# Designing a minibinder against Spore-associated protein A

Target, Spore-associated protein A from Actinomycetes (possibly a single domain): MALTKGTVYLTYNSATGKNCVVTVRNSSGAALYMTAEVAVADTYPNSNVQDVGFYTSYAGPVYVNAAGKCVAWGGNIDYSGRWNGRSNCG

Starting binder, 88 residues: RDPYELLKNADPDELQAAFVAYFVEKANERFGDNPSEEQREKAYELLMDALEKAEEDAEKNGGEAALKAFYSDRKKFKALADKYIKKL

The predicted pose of the binder on its target:
């Protein structure tokens, strides 16, 4: 998921059944506001796991067990972010 | 946060995320400050391919136990990243 200043990555660990989100900057540097967020879509926002801070390179990792369920996920860099409220239903 | 510190210090269940951060940081070093959308898509495709093939190889060679061992092995994650970075 492309952001203005980086990319939000959603990955899946088939050994644990967990979804993982990491938000990574295009260029490392001075700390910027960054977030990484992941949830089970049907139970958002209660299931939302987030990492929020001022980071030089990446935010996350954050995890949720959503095996067989839809995922909601997204992230921010420098107060510019994106959100996908329903994906990877499986 | 420093991708190299994460990869060095991550618990086994965090190694995949450390791999993602490490791989993308190395890719960005090659791309420069403003990677194109095509460069970011290529990096993402290689990252997904690396993980998929590594999981397939581990499961094929030793089943679920080998898959769990792969996700606990920092050396294999770093080697996988370094291998696929060469394809950029």
């Amino acid at each position: 998921m492309a952001l203005t200043k980086g990319t939000v990555y959603l990955t899946y660990n088939s050994a644990t059944g967990k979804n993982c989100v990491v938000t990574v900057r295009n260029s490392s540097g001075a700390a910027l506001y960054m977030t990484a967020e992941v949830a089970v879509a049907d139970t958002y926002p209660n299931s939302n796991v987030q990492d929020v801070g001022f980071y030089t390179s990446y935010a996350g990792p954050v995890y949720v067990n959503a095996a067989g369920k839809c995922v909601a996920w997204g992230g921010n860099i420098d107060y510019s972010g994106r959100w996908n409220g329903r994906s990877n239903c499986g | 946060r420093d991708p190299y510190e994460l990869l060095k210090n991550a618990d086994p269940d965090e190694l995949q995320a450390a791999f993602v951060a490490y791989f993308v940081e190395k890719a960005n070093e090659r791309f420069g400050d403003n990677p194109s959308e095509e460069q970011r898509e290529k990096a993402y495709e290689l990252l997904m391919d690396a993980l998929e093939k590594a999981e397939e190889d581990a499961e094929k060679n030793g089943g679920e136990a080998a898959l769990k061992a792969f996700y606990s092995d920092r050396k294999k994650f770093k080697a996988l990243a370094d291998k696929y970075i060469k394809k950029l």

The site is built mostly from strands. Binder helices 1 and 2 lie across target Tyr9, Val24 and Tyr58, with polar contacts around target Asn13 and Ser14 and in the loop holding Asn26. The binder's N-terminal loop reaches target Asp51.

All structures and binding outcomes here come from a prediction model, not from measurement. Each step mutates the best design so far, the template, and is compared with it.

## Step 1: E14Q

E14Q gives a predicted loss. In helix 1, Glu14 packs against target Tyr63, but with glutamine the binder has no reliable placement. The side chains are similar in shape, so charge may matter, though the contact alone does not show why.

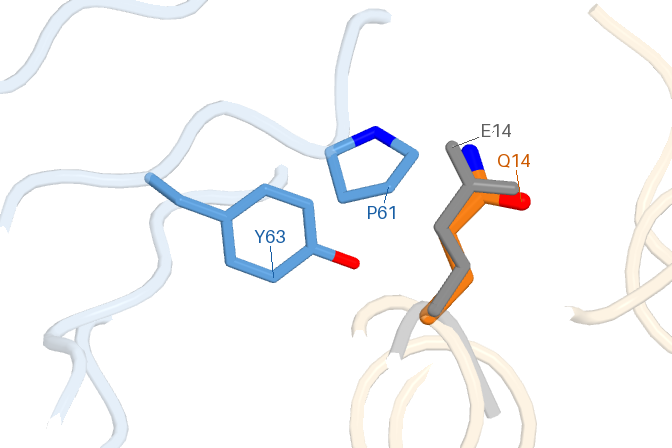
E14Q beside target Pro61 and Tyr63, with the old side chain gray, the new one orange and target residues blue. These views use one predicted model apiece and draw its polar contacts as dashes; the text follows the consensus of the predictions, so the two can differ.

## Step 2: E55S

With E55S, the modelled interaction gets weaker. Glu55, in helix 2, hydrogen-bonds to target Ser14. Serine may be too short to bridge that gap, and the model no longer settles on a pose.

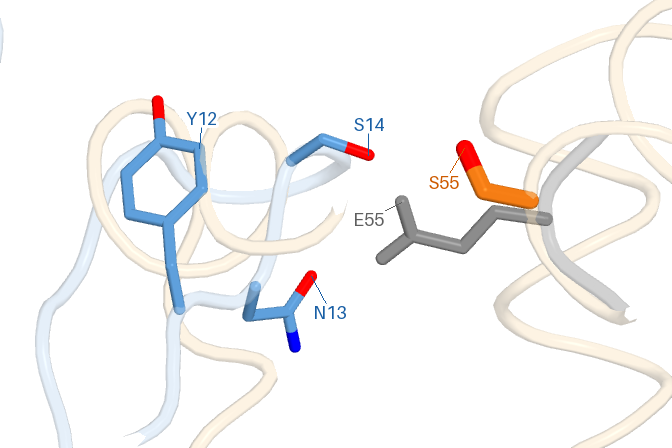
E55S laid onto the template's pose, near target Tyr12, Asn13 and Ser14.

## Step 3: L6I/R40D

L6I/R40D is predicted to be deleterious. Leu6, in the N-terminal loop, rests on target Tyr58, while Arg40 in helix 2 hydrogen-bonds to the backbone of target Leu3 and Gly6. Aspartate cannot donate such bonds, but the variant's placement is uncertain and either mutation could be responsible.

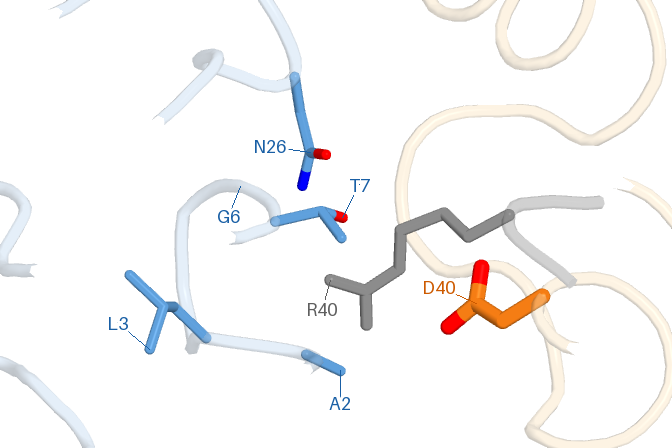
R40D near target Leu3 and Gly6.

## Step 4: R1E/A17L/Y71K

R1E/A17L/Y71K brings a predicted loss, with no dependable pose. Arg1 forms a salt bridge with target Asp51, which glutamate would be expected to repel. However, the step also enlarges Ala17 against target Pro61 and removes the Tyr71 ring from target Asn13 and Ala15, so the cause stays open.

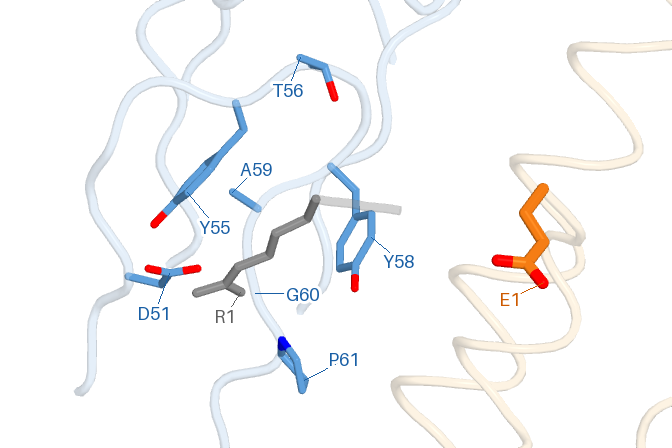
R1E laid onto the template's pose, near target Asp51, Tyr55 and Tyr58.

## Step 5: A21L

A21L produces a large predicted gain and becomes the template. Ala21, in helix 1, touches only target Tyr58. Leucine keeps that contact and reaches target Val22, probably filling hydrophobic space that a methyl group leaves empty.

The surroundings shift too. Binder Pro12 and Asp13 gain hydrogen bonds to target Asn13, and Leu6 meets target Pro61. Binder Gln16 lets go of target Thr11, and Leu67 leaves target Ser14 and Ala15.

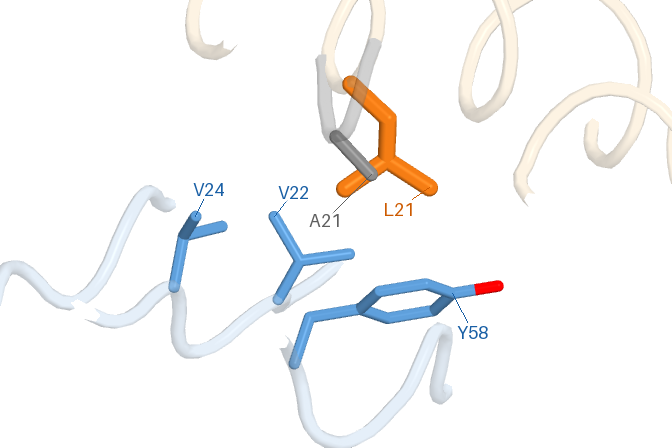
A21L among target Val22, Val24 and Tyr58.

## Step 6: R40G/F77A

The modelled interaction weakens with R40G/F77A. Glycine gives up Arg40's hydrogen bonds to the target backbone, and nearby Glu37 comes off target Ala2. Position 77, in helix 4, has no lasting target contact either way, although shrinking it could disturb the binder's own fold.

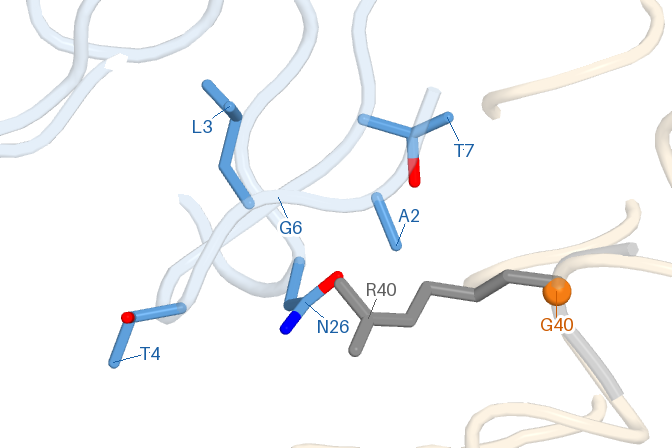
R40G near target Ala2, Leu3 and Gly6.

## Step 7: D13I/Q16L

D13I/Q16L is a predicted loss. In helix 1, Asp13 hydrogen-bonds to target Asn13 and Thr16 and forms a salt bridge with target Lys18. Isoleucine only grazes Lys18 and target Tyr63. Leu16 still packs on target Asn13 but lacks glutamine's bond to the target Tyr12 backbone. This patch appears to favor polar partners.

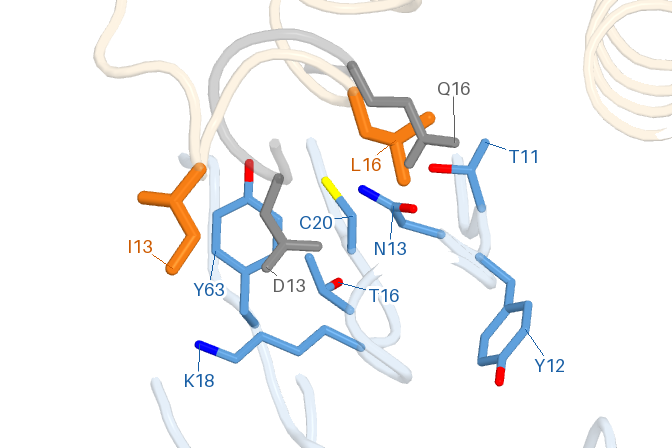
D13I and Q16L near target Tyr12, Asn13, Thr16 and Lys18.

## Step 8: V24I/R40E

For V24I/R40E, the predicted loss is large. Binder Ile24 keeps valine's packing on target Tyr9 and Val24, whereas Glu40 loses the bonds to target Leu3 and Gly6 and only skims the surface. A carboxylate is a poor partner for backbone carbonyls, though crowding by isoleucine may also contribute.

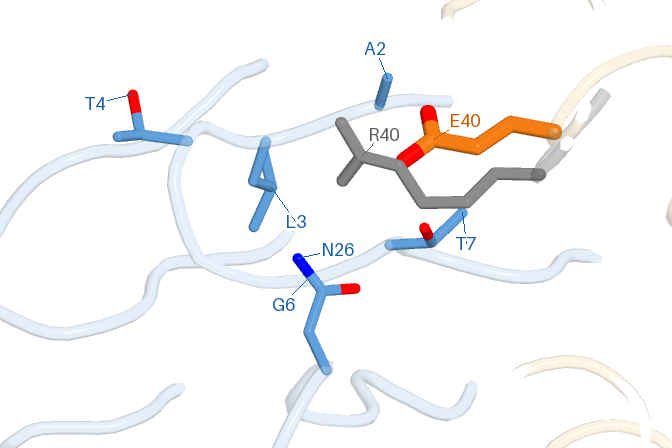
R40E near target Leu3, Gly6 and Asn26.

## Step 9: D13N/P35K

D13N/P35K is predicted to be deleterious. Binder Asn13 keeps neither aspartate's hydrogen bonds nor its salt bridge with target Lys18. In the loop after helix 1, Lys35 retains proline's packing on target Asn26 and adds a bond to its backbone. Together with step 7, this suggests that position 13 needs its negative charge.

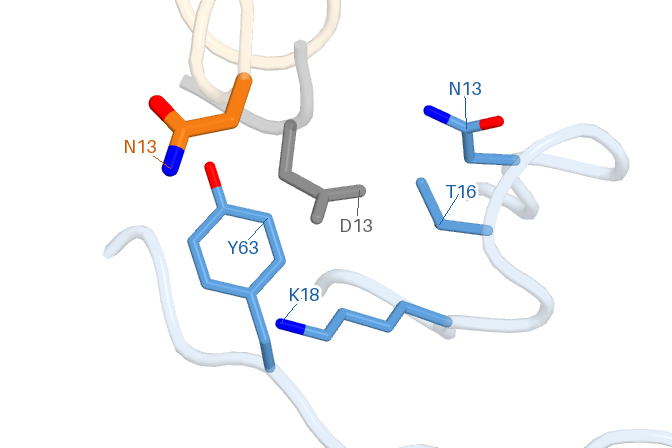
D13N near target Asn13, Thr16, Lys18 and Tyr63.

## Step 10: F77W

F77W is predicted to be neutral, and the template stays. Neither ring makes sustained contact with the target, so this helix 4 position seems to tolerate a larger aromatic without benefit.

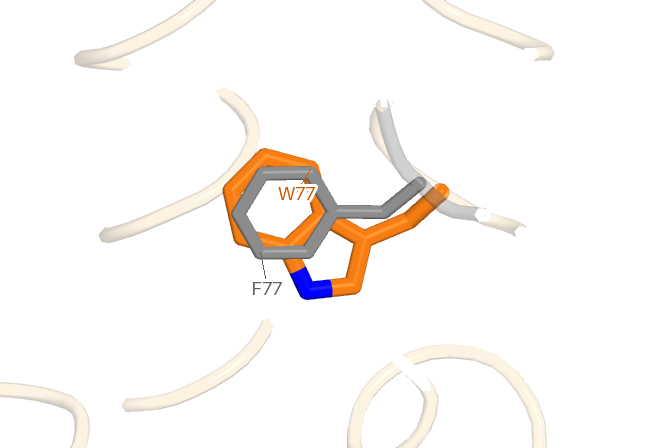
F77W, with no target residue close enough to draw.

## Step 11: L6M/V24F

With L6M/V24F, the modelled interaction gets much weaker. Met6 packs on target Pro61 just as leucine does. Binder Phe24 keeps target Tyr9 but loses target Val24, perhaps because the ring fits poorly where valine sat. Farther away, binder Arg1 leaves target Tyr55 and Glu55 loses its bond to the target Ser14 backbone.

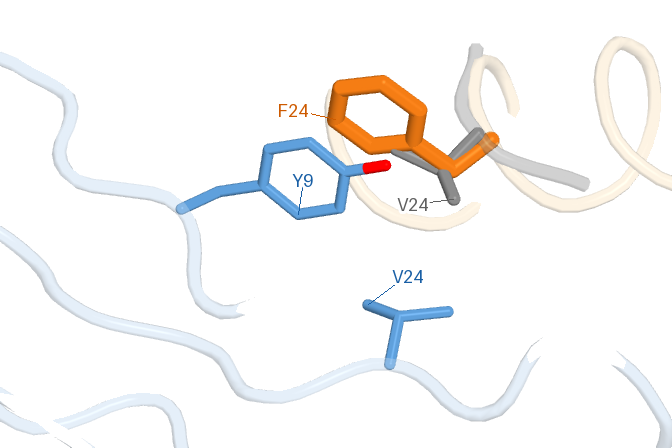
V24F beside target Tyr9 and Val24.

## Step 12: P12L

P12L leaves predicted binding about the same and is not kept. Early in helix 1, Pro12 packs on target Thr16 and hydrogen-bonds through its backbone to target Asn13. Leucine packs on both but loses the bond, apparently an even trade.

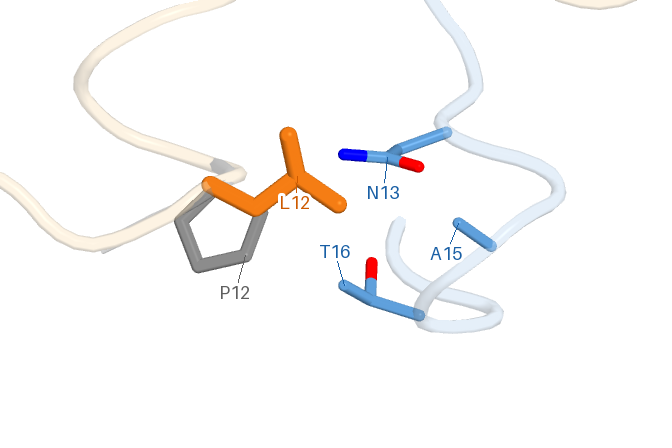
P12L near target Asn13, Ala15 and Thr16.

## Step 13: L21V/Y44W

L21V/Y44W causes a large predicted loss. Val21 still touches target Val22 and Tyr58, though it may fill the space less well. In helix 2, Trp44 preserves the packing on target Tyr9 but loses tyrosine's hydrogen bond to the target Leu10 backbone. Both changes could carry a cost.

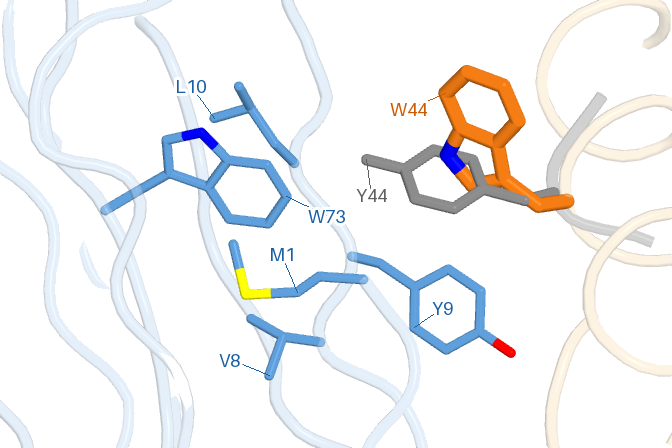
Y44W near target Tyr9 and Leu10.

## Step 14: E14G/N28Q/Y44F

E14G/N28Q/Y44F is predicted to be strongly deleterious. Gly14 hardly meets target Tyr63 and may loosen helix 1, while Gln28 keeps asparagine's bond to the target Arg25 backbone. Phe44 packs on target Tyr9 but has no hydroxyl for target Leu10. That bond is missing in both position 44 variants, hinting at its value, though neither isolates it.

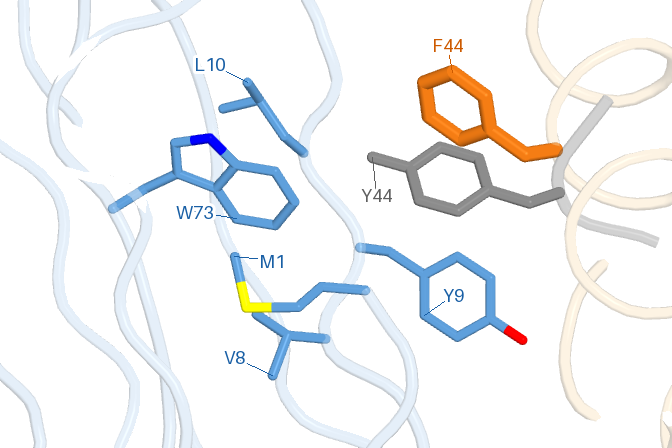
Y44F near target Tyr9 and Leu10.

## Step 15: D2S/L47A

D2S/L47A leads to a large predicted loss, and the model cannot place the binder reliably. In the template, Asp2 only brushes target Tyr58, and Leu47 in helix 2 lightly touches target Tyr9 and Thr11. Such faint contacts do not explain the result, though Leu47 might support the binder's own packing.

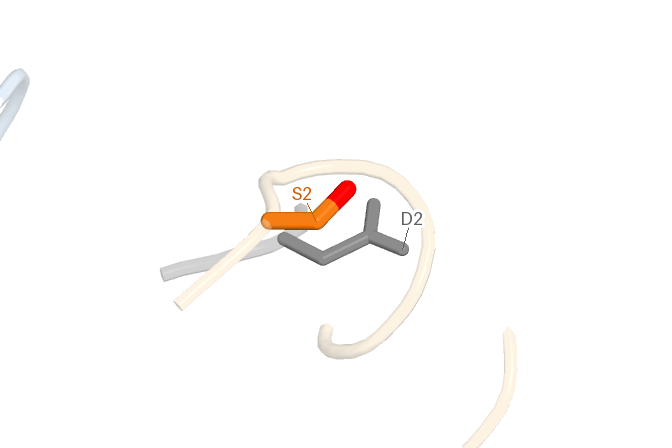
D2S, with no target residue close enough to draw.

## Step 16: L7N/P12L

L7N/P12L gives a predicted gain and becomes the template. Leu12 packs on target Thr16, and loop position 7 stays off the target as either residue. Binder Arg1 gains backbone hydrogen bonds with target Thr56 and Tyr58, while Leu6 leaves target Pro61. Since P12L alone was neutral, L7N appears to make the difference, alone or with Leu12, perhaps by resettling the N-terminal loop.

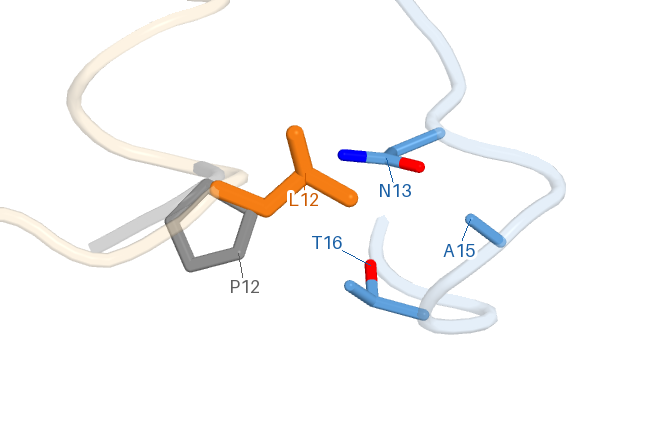
P12L beside target Asn13, Ala15 and Thr16.

## Step 17: R1Y/E14Q/D33N

The modelled interaction is far weaker with R1Y/E14Q/D33N. The binder adopts a different pose, in which none of the new residues holds a target contact. Arg1's salt bridge with target Asp51 and its bonds along the target backbone disappear, as do Asp33's bond to target Ser27 and Glu14's light touch on target Tyr63. Losing Arg1 is a plausible cause, but E14Q was also unfavorable alone.

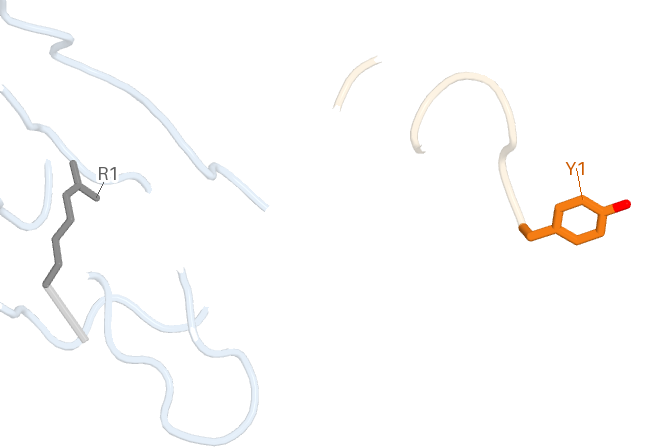
R1Y with the old binder laid onto the new pose and no target residue close enough to draw.

## Step 18: P3L/F31L/R40K

P3L/F31L/R40K is predicted to be beneficial and is carried forward. Lys40 preserves the bonds to the backbone of target Leu3 and Gly6, which aspartate, glycine and glutamate side chains cannot supply. Binder Leu3 grazes target Tyr58 much as proline did, and position 31 in helix 1 remains off the target. Binder Leu47 now packs on target Tyr9, but no single mutation can be credited with the gain.

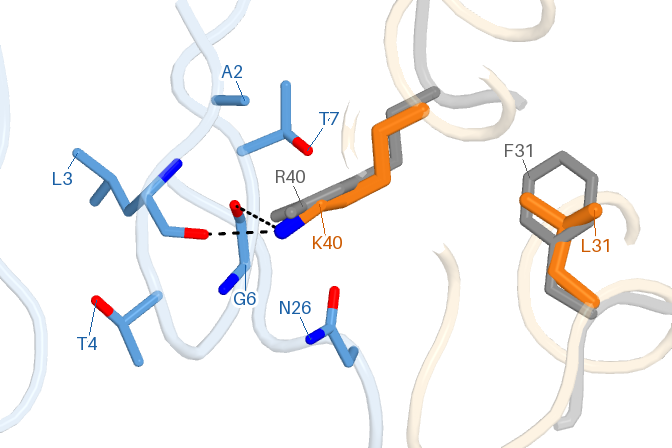
R40K and F31L, with target residues including Leu3, Gly6 and Asn26.

## The final design

The best design combines P3L, L7N, P12L, A21L, F31L and R40K. Its modelled interface is confident, and it shows a large predicted gain over the start.

Final binder: RDLYELNKNADLDELQAAFVLYFVEKANERLGDNPSEEQKEKAYELLMDALEKAEEDAEKNGGEAALKAFYSDRKKFKALADKYIKKL

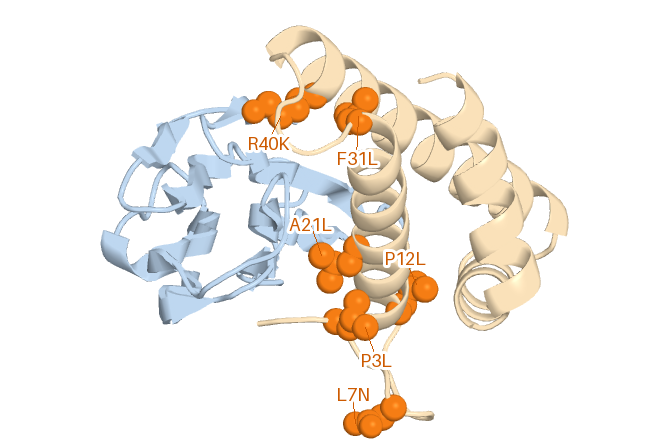
The final complex, with the target pale blue, the binder pale orange and the side chains that differ from the start as orange spheres.

## What this target wants

The predictions favor a well-fitted hydrophobic center. The clearest evidence is for leucine at binder position 21, against target Val22 and Tyr58. Nearby, they favor a compact valine at 24, leucine at 47 and tyrosine at 44, whose ring packs on target Tyr9 while its hydroxyl can reach the Leu10 backbone.

Around that center, they favor matched polar groups: binder Arg1 for target Asp51, Asp13 for target Lys18, Gln16 for the target Tyr12 backbone, and Glu55 for target Ser14. Position 40 appears to need a long, positive hydrogen-bond donor, lysine or arginine, for the backbone of target Leu3 and Gly6. Glutamate is also preferred at 14, for less obvious reasons.

The predictions argue against removing or reversing these charges, enlarging position 24, shrinking 21 or 47, and losing the hydroxyl at 44. Most of those warnings rest on combined mutations, so they are less certain than the single-mutation results for A21L, E14Q and E55S.